# Tuning a nanobody against a Microbacterium excisionase family protein

The target, an excisionase family DNA binding protein from Microbacterium: MTNTSTGKANADERRLLTPAEVAAKLGVTENALAIWRYYRRGPNFFKLGRAVRYDALEVEQFKEDNAQICRHDIRNLRRR

The starting binder, a 120-residue nanobody: QVQLVESGGGLVQAGGSLRLSCAASGSISLIIQMGWYRQAPGKQREVVATSYNDGNINYADSVKGRFTISRDNDKNTVDLQMNNLKPEDTADYYCRAALLISEGYYLNYWGQGTQVTVSS

Predicted starting complex, target first:
């Protein structure tokens, strides 16, 4: 639930995550992330200029959605 | 300051459709993402569909093929067309916008939510 107040609530500031940061969070290599990006799998990403960035909320959701699927079992990611 | 206003929720029979709409207003410089999230009772909030300003669109696996997100950058709106609704889609649906503020940081804005209830 969002609040409707103005002021301090509008300072809900977050970082755009780099591929290195995401790889560390997921326990994978940056190369694995790059392969996932090529096949449109793994956490969703976007480009800011030429830089690949990840929305922290999307990375967190990816971790939760894939908690039952072991991250060592990348076969399920490829089928998507 | 930015305000998000959602509409379109309600009660619908299984198999039915709803269209959610969200409009952002205020001092809007650059919205890098608009999307829809949902939270069912007793569960964590989850992503439903997101649209980034570079054209990337993402869907949760549970809604792929049934839901369609669309974004109008001129009106700063994001819609979610929900087809073939199922009881498990019942949740509060929240609009979110991410506004770029500087080198690698953004501000989150959330709407107040709109309830979707799917009855069998």
């Amino acid at each position: 639930m969002t609040n409707t107040s103005t002021g301090k609530a509008n300072a809900d500031e977050r970082r755009l995550l780099t591929p290195a940061e995401v790889a560390a969070k997921l326990g994978v290599t940056e190369n694995a992330l790059a392969i996932w990006r090529y096949y449109r799998r793994g956490p969703n990403f976007f480009k800011l200029g030429r830089a690949v960035r990840y929305d922290a909320l999307e990375v967190e959701q990816f971790k939760e959605d894939n908690a039952q699927i072991c991250r060592h079992d990348i076969r399920n990611l490829r089928r998507r | 300051q930015v305000q998000l206003v959602e509409s379109g929720g309600g009660l619908v029979q299984a198999g039915g459709s709803l269209r959610l709409s969200c409009a952002a207003s205020g001092s809007i410089s650059l919205i890098i993402q608009m999307g829809w999230y949902r939270q069912a009772p007793g569960k964590q909030r989850e992503v439903v569909a997101t649209s980034y300003n570079d054209g990337n669109i993402n869907y949760a696996d549970s809604v792929k093929g049934r839901f369609t997100i669309s974004r109008d950058n001129d009106k700063n709106t994001v819609d979610l067309q929900m087809n073939n609704l199922k009881p498990e889609d019942t949740a509060d649906y929240y609009c979110r916008a991410a506004l770029l503020i500087s080198e690698g940081y953004y501000l989150n804005y959330w709407g107040q939510g709109t309830q979707v209830t799917v009855s069998s």

The site spans target strands that include D12 to L16, F46 to L48 and D55, a loop carrying N44 and F45, and a helix with L57, E58 and Q61. The nanobody's CDR3 loop pairs backbone to backbone with the D12 to L16 strand, while CDR2 lies over F46 and its neighbours. Residues are numbered sequentially along each chain, not by an antibody scheme.

Every structure and outcome here is a model's prediction, untested by experiment. Each variant is built on and compared with the current lead, initially the starting binder.

## 1. R96→K + N108→D

This pair ranks lower than the starting binder. In CDR3, lysine keeps R96's salt bridge to target D55 but loses its packing on L57. The new aspartate forms a salt bridge with target R14, yet also sits near the like-charged D55. Lost packing or repulsion could each be responsible.

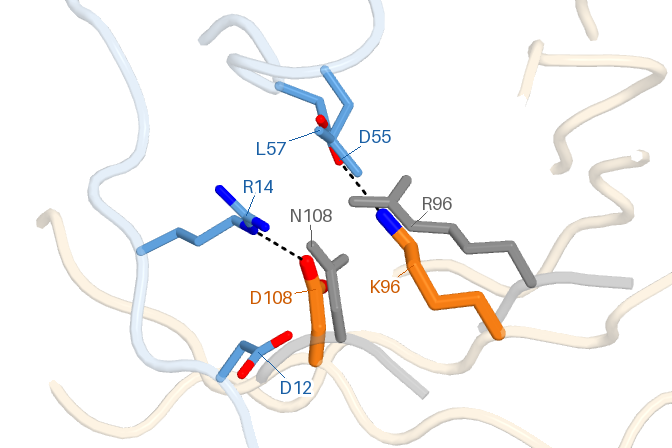
R96→K + N108→D near target D12, R14, D55 and L57, with old side chains gray, new ones orange and target residues blue. Here and below, any dashes link polar atoms that lie close in one sampled model; only those that persist from model to model count as bonds in the text.

## 2. Y105→F + L107→I

The ranking is essentially unchanged, and the lead stays. Without its hydroxyl, CDR3 residue 105 loses a hydrogen bond to target R15 and its contact with E13, but still rests on R15. Isoleucine at 107 extends leucine's E13 contact to A11 and D12. These changes may be minor, or may cancel.

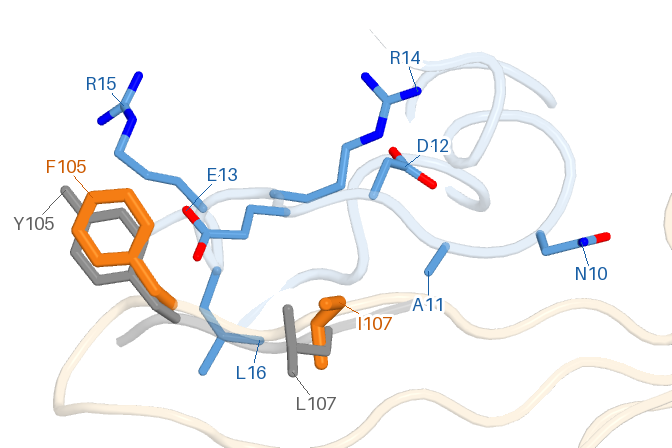
Y105→F + L107→I along target A11 to R15.

## 3. Y106→K

The result is a poorer predicted binder, which the model cannot place reliably. Y106 in CDR3 pairs with the backbone of target R14, lies against R14, R15 and L16, and hydrogen-bonds to D55. Lysine probably suffers from lacking the broad ring and bringing positive charge near arginines.

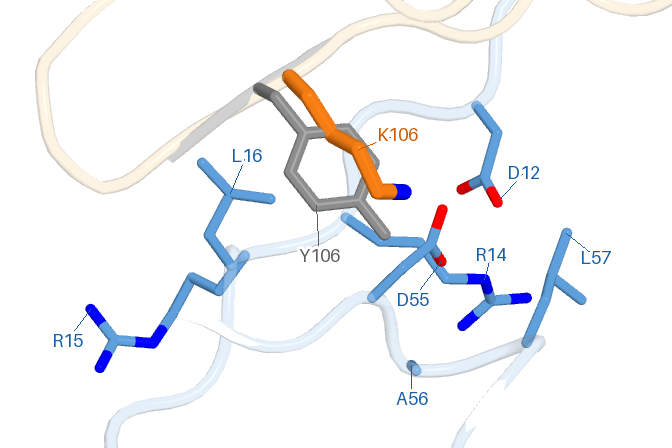
Y106→K beside target R14, R15, L16 and D55.

## 4. I101→N

By the model, this variant is less likely to bind, and its position on the target is uncertain. I101 in CDR3 leans on target E13. Even a glutamate has a nonpolar stem, which may suit isoleucine better than polar asparagine.

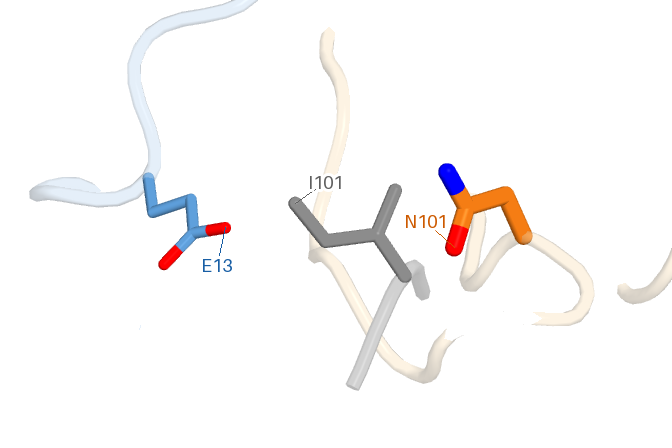
I101→N next to target E13.

## 5. N53→I + N58→S

These CDR2 mutations rank higher and give a new lead. N53 only grazes target F46, whereas isoleucine settles against the ring. Serine at 58 gives up most of asparagine's contact with target N44. Nearby, binder Q33 takes over from Y52 in hydrogen-bonding to target D55. Hydrophobic cover for F46 is a plausible source of the gain, though neither mutation is tested alone.

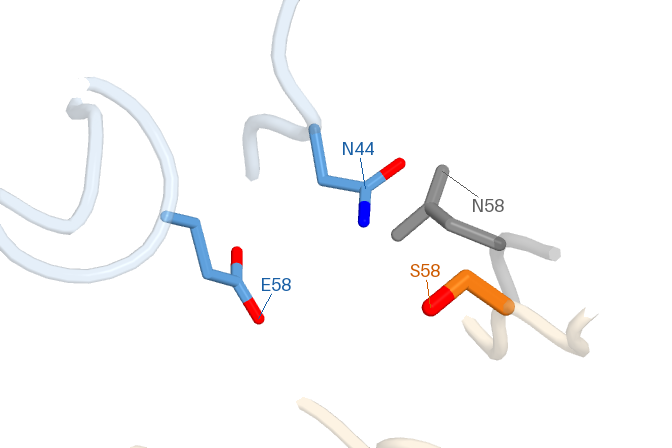
N58→S near target N44 and E58.

## 6. R96→Y

Predicted binding falls sharply, and no dependable complex emerges. Tyrosine removes the salt bridge from binder R96 to target D55. A neutral, bulky ring is probably a poor substitute for a flexible cation in this acidic spot.

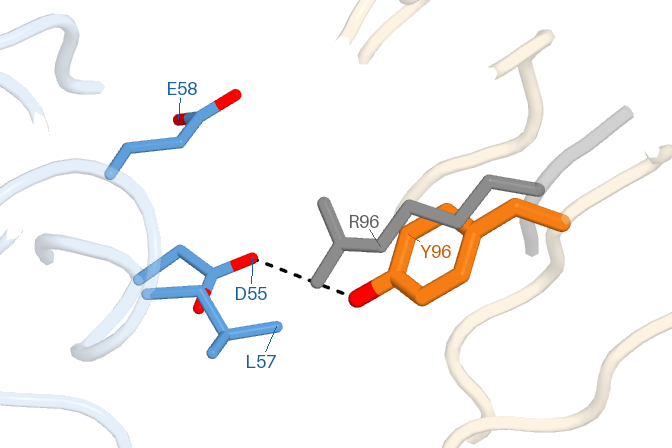
R96→Y facing target D55, L57 and E58.

## 7. Y106→D + Y109→W

This variant ranks far below the lead, with no trustworthy binding geometry. Aspartate strips away the Y106 ring and would put negative charge near target D55. Tryptophan enlarges a CDR3 residue that rests on target A11. Variant 3 makes the loss of Y106 the likelier culprit, but tryptophan may contribute.

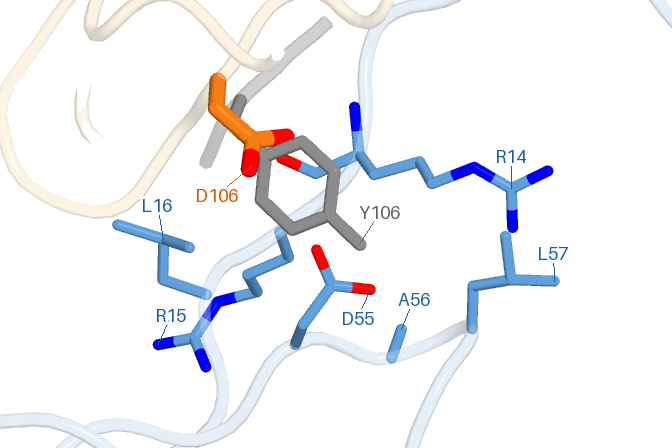
Y106→D among target R14, R15, L16 and D55.

## 8. I53→V + R96→Y

The model finds this pair much less likely to bind and cannot settle on a placement. Valine shortens the side chain covering target F46, and tyrosine again removes the salt bridge to D55. R96→Y does similar damage alone, so we learn little about valine.

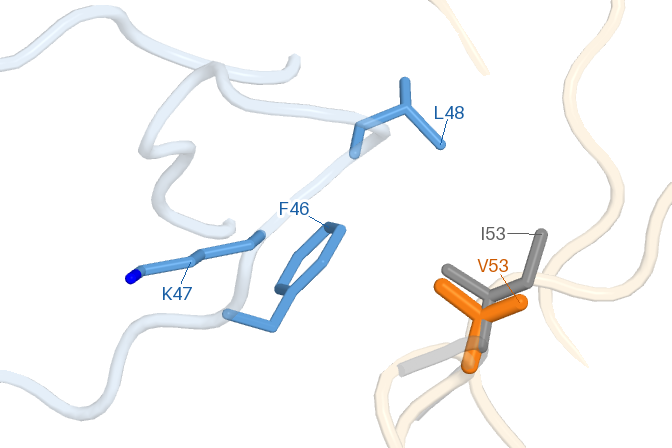
I53→V by target F46, K47 and L48.

## 9. I28→V + N108→G

Together these make a far poorer predicted binder, without a reliable docked structure. I28 in CDR1 has no consistent contact with the target. N108 pairs with the backbone of target D12, makes a further hydrogen bond to it, and lies against D12 and R14, making it the more obvious suspect.

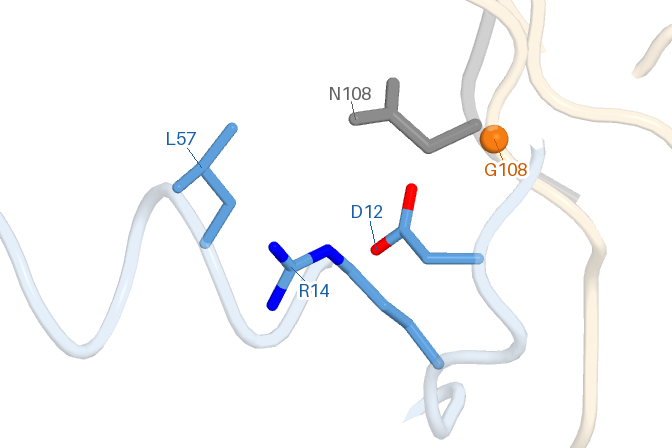
N108→G near target D12, R14 and L57.

## 10. N108→G

On its own, this mutation also ranks far lower and leaves the complex uncertain, so I28→V is not needed to explain the previous drop. Glycine can still make backbone hydrogen bonds, but has no side chain for target D12 and R14 and makes the loop more flexible. This particular lead apparently cannot absorb that change.

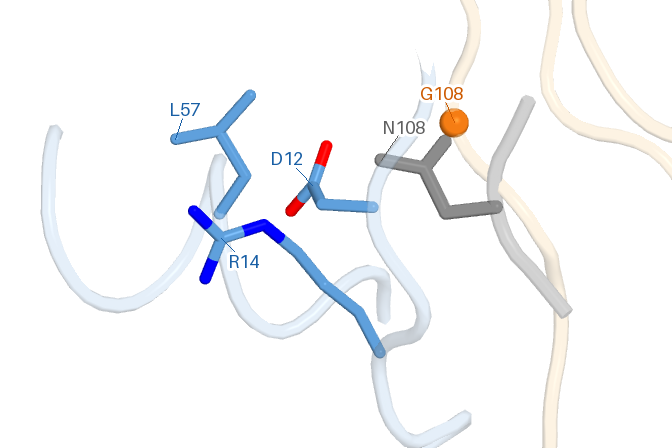
N108→G beside target D12 and R14.

## 11. R96→E

Reversing the charge makes binding much less likely by the model, which finds no convincing arrangement. Glutamate replaces the salt bridge partner of target D55 with another acid, so repulsion is the natural explanation.

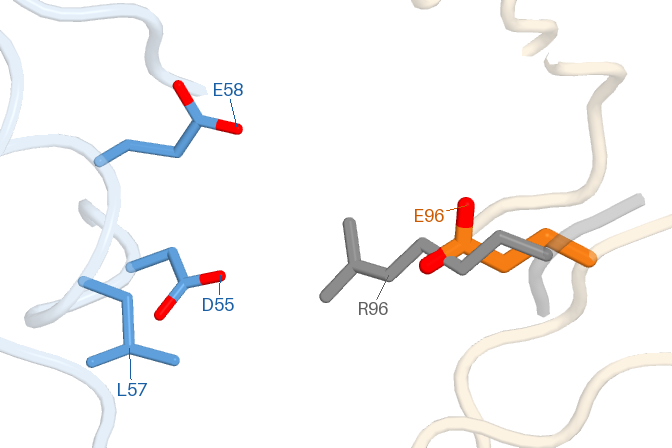
R96→E opposite target D55, L57 and E58.

## 12. D54→Y

The ranking drops steeply. D54 in CDR2 touches target F46 and K47 and hydrogen-bonds to the K47 backbone. Tyrosine keeps only the packing on K47, and neighbouring binder I53 loses its hold on F46. This spot seems to need a compact hydrogen-bond acceptor more than extra bulk.

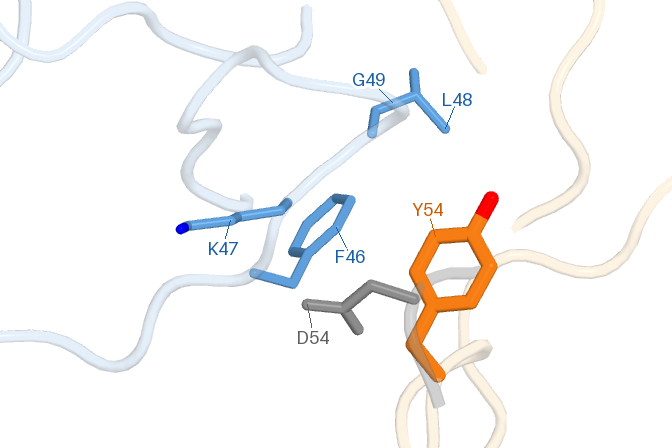
D54→Y against target F46 and K47.

## 13. S58→Y

This is a better predicted binder and becomes the current lead. Serine scarcely reaches target N44, while tyrosine lies across N44 and F45 and hydrogen-bonds to the F45 backbone. Length, a flat ring and a polar tip appear to suit this loop. Binder Y52 also reclaims target D55 from Q33, while losing its hydrogen bond to E58.

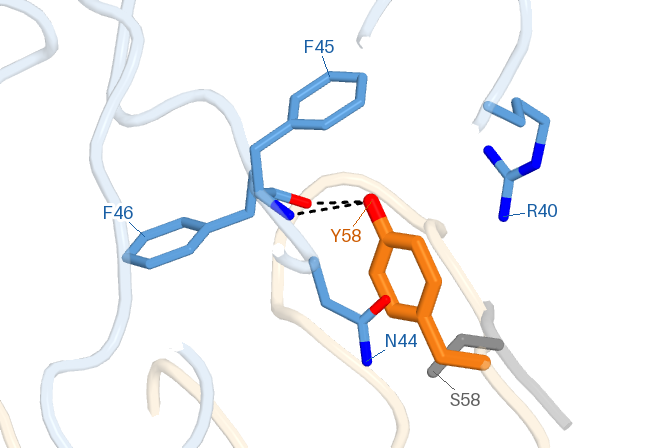
S58→Y at target R40, N44, F45 and F46.

## 14. I32→N + Y106→F

The pair ranks far lower, and the model is unsure where it sits. Asparagine replaces a CDR1 isoleucine that contacts hydrophobic target residues L16 and F46. Phenylalanine keeps the ring at 106 but cannot make tyrosine's hydrogen bond to target D55. Either loss could matter.

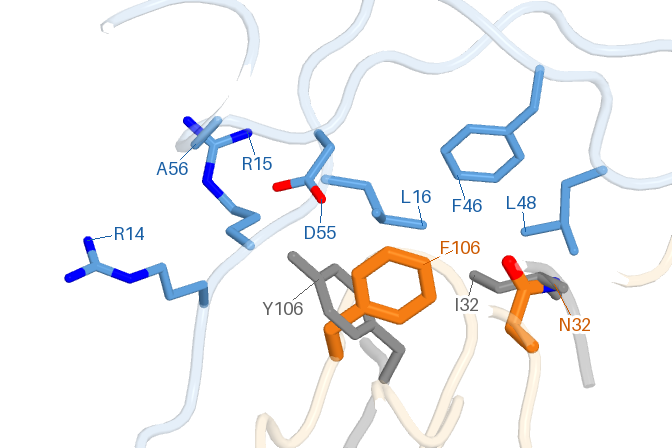
I32→N + Y106→F around target R14, L16, F46 and D55.

## 15. N56→V + Y58→G

By the model, these CDR2 mutations make binding less likely. Valine loses N56's hydrogen bond to target R40 and only brushes F45. Glycine gives up tyrosine's packing and its hydrogen bond to the F45 backbone. New contacts elsewhere, including a salt bridge from binder D61 to target R78, apparently do not make up for the looser grip on this loop.

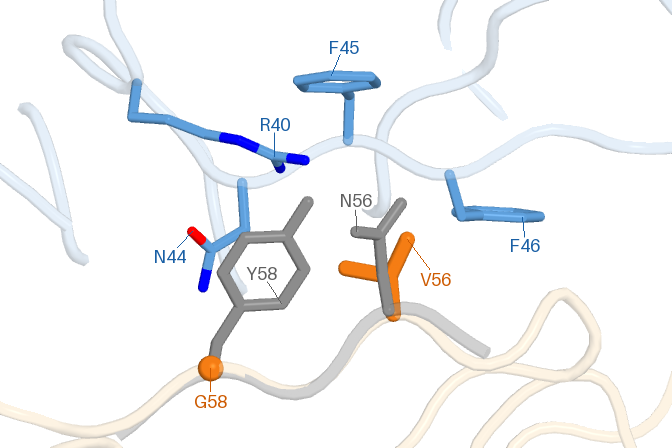
N56→V + Y58→G near target R40, N44 and F45.

## 16. I32→T + N108→G

This combination ranks higher and takes over as the lead. Threonine keeps isoleucine's contact with target F46 but leaves L16, and glycine preserves the backbone pairing with D12. Binder Q33 now hydrogen-bonds to target D55, which Y52 and R96 release, and binder T50 engages E58.

N108→G was very costly in variant 10, but here it accompanies both T32 and Y58, and N108 was already making only its backbone bond. Context evidently matters. The contacts do not fully explain the reversal, and neither mutation can take sole credit.

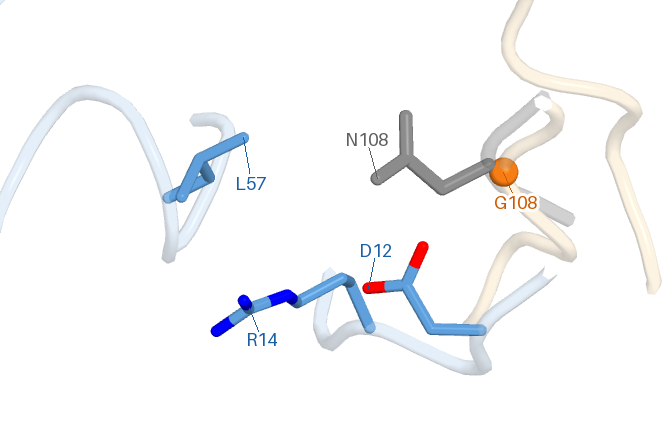
N108→G alongside target D12, R14 and L57.

## 17. Y58→L

Leucine makes a much poorer predicted binder. It touches target N44 and E58, but loses tyrosine's packing on R40 and F45 and its hydrogen bond to the F45 backbone. Binder N56 picks up that backbone bond while letting go of R40. Hydrophobic bulk alone seems insufficient here.

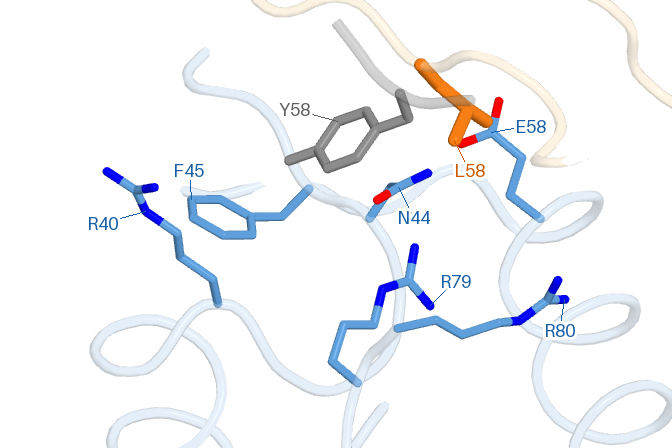
Y58→L among target R40, N44, F45 and E58.

## 18. Q33→S + Y58→N

This variant lands far below the lead. Serine in CDR1 is too short to keep glutamine's hydrogen bond to target D55, and asparagine at 58 retains only the N44 contact. Binder R96 regains its salt bridge to D55 without rescuing the design. Losing Y58 probably hurts, as in variant 17, while serine's share is unknown.

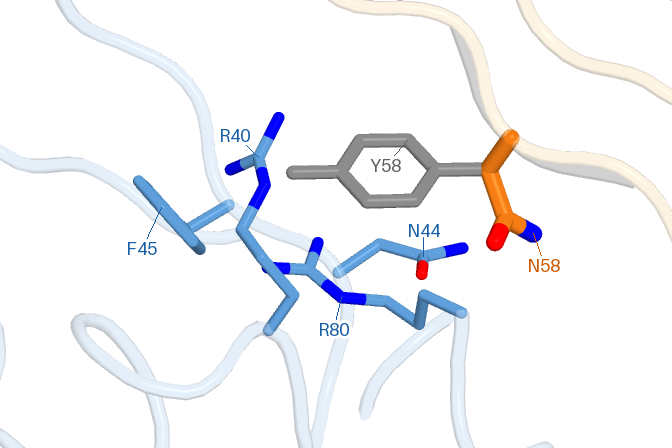
Y58→N near target R40, N44 and F45.

## What this target wants

The best design is variant 16, carrying I32→T + N53→I + N58→Y + N108→G relative to the start. It ranks far above the starting binder, and the model is confident in its interface.

Its sequence: QVQLVESGGGLVQAGGSLRLSCAASGSISLITQMGWYRQAPGKQREVVATSYIDGNIYYADSVKGRFTISRDNDKNTVDLQMNNLKPEDTADYYCRAALLISEGYYLGYWGQGTQVTVSS

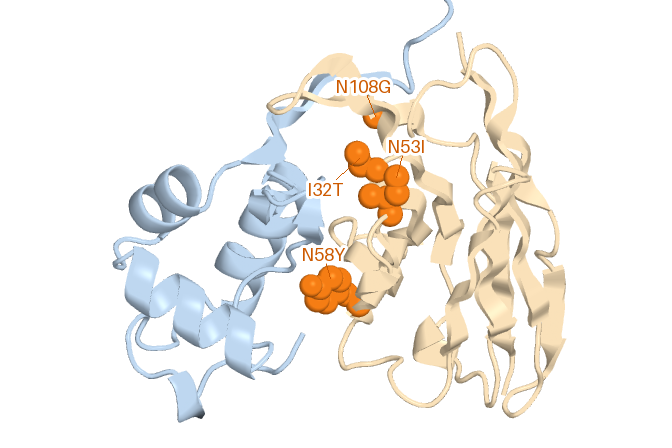
The whole final complex, with the target pale blue, the binder pale orange and side chains that differ from the start as orange spheres.

The predictions favor a CDR3 that pairs with the target's backbone at D12, R14 and L16. Along it, they prefer tyrosine at 106, lying on R14 and L16 and hydrogen-bonding to D55, and a nonpolar side chain at 101 against E13. Positions 105 and 107 tolerate the conservative pair tried. They also favor arginine at 96 beside the target's acidic residues, although its salt bridge partner shifts from D55 to D12 in the final design.

On the other side of the site, the favored binder covers target F46 with T32, Y52 and I53, and reaches the K47 backbone with the small D54. Tyrosine at 58 is the clearest single gain, spanning target R40, N44 and F45 with a hydrogen bond to the F45 backbone. Polar groups on binder Q33, Y37, T50 and Y52 meet target D55 and E58.

The predictions argue against an acid or aromatic ring at 96, a charge at 106, asparagine at 101, a bulky ring at 54, and trading Y58 for something smaller. Glycine at 108 is favored only alongside T32 and Y58, so it should not be assumed to transfer to another design.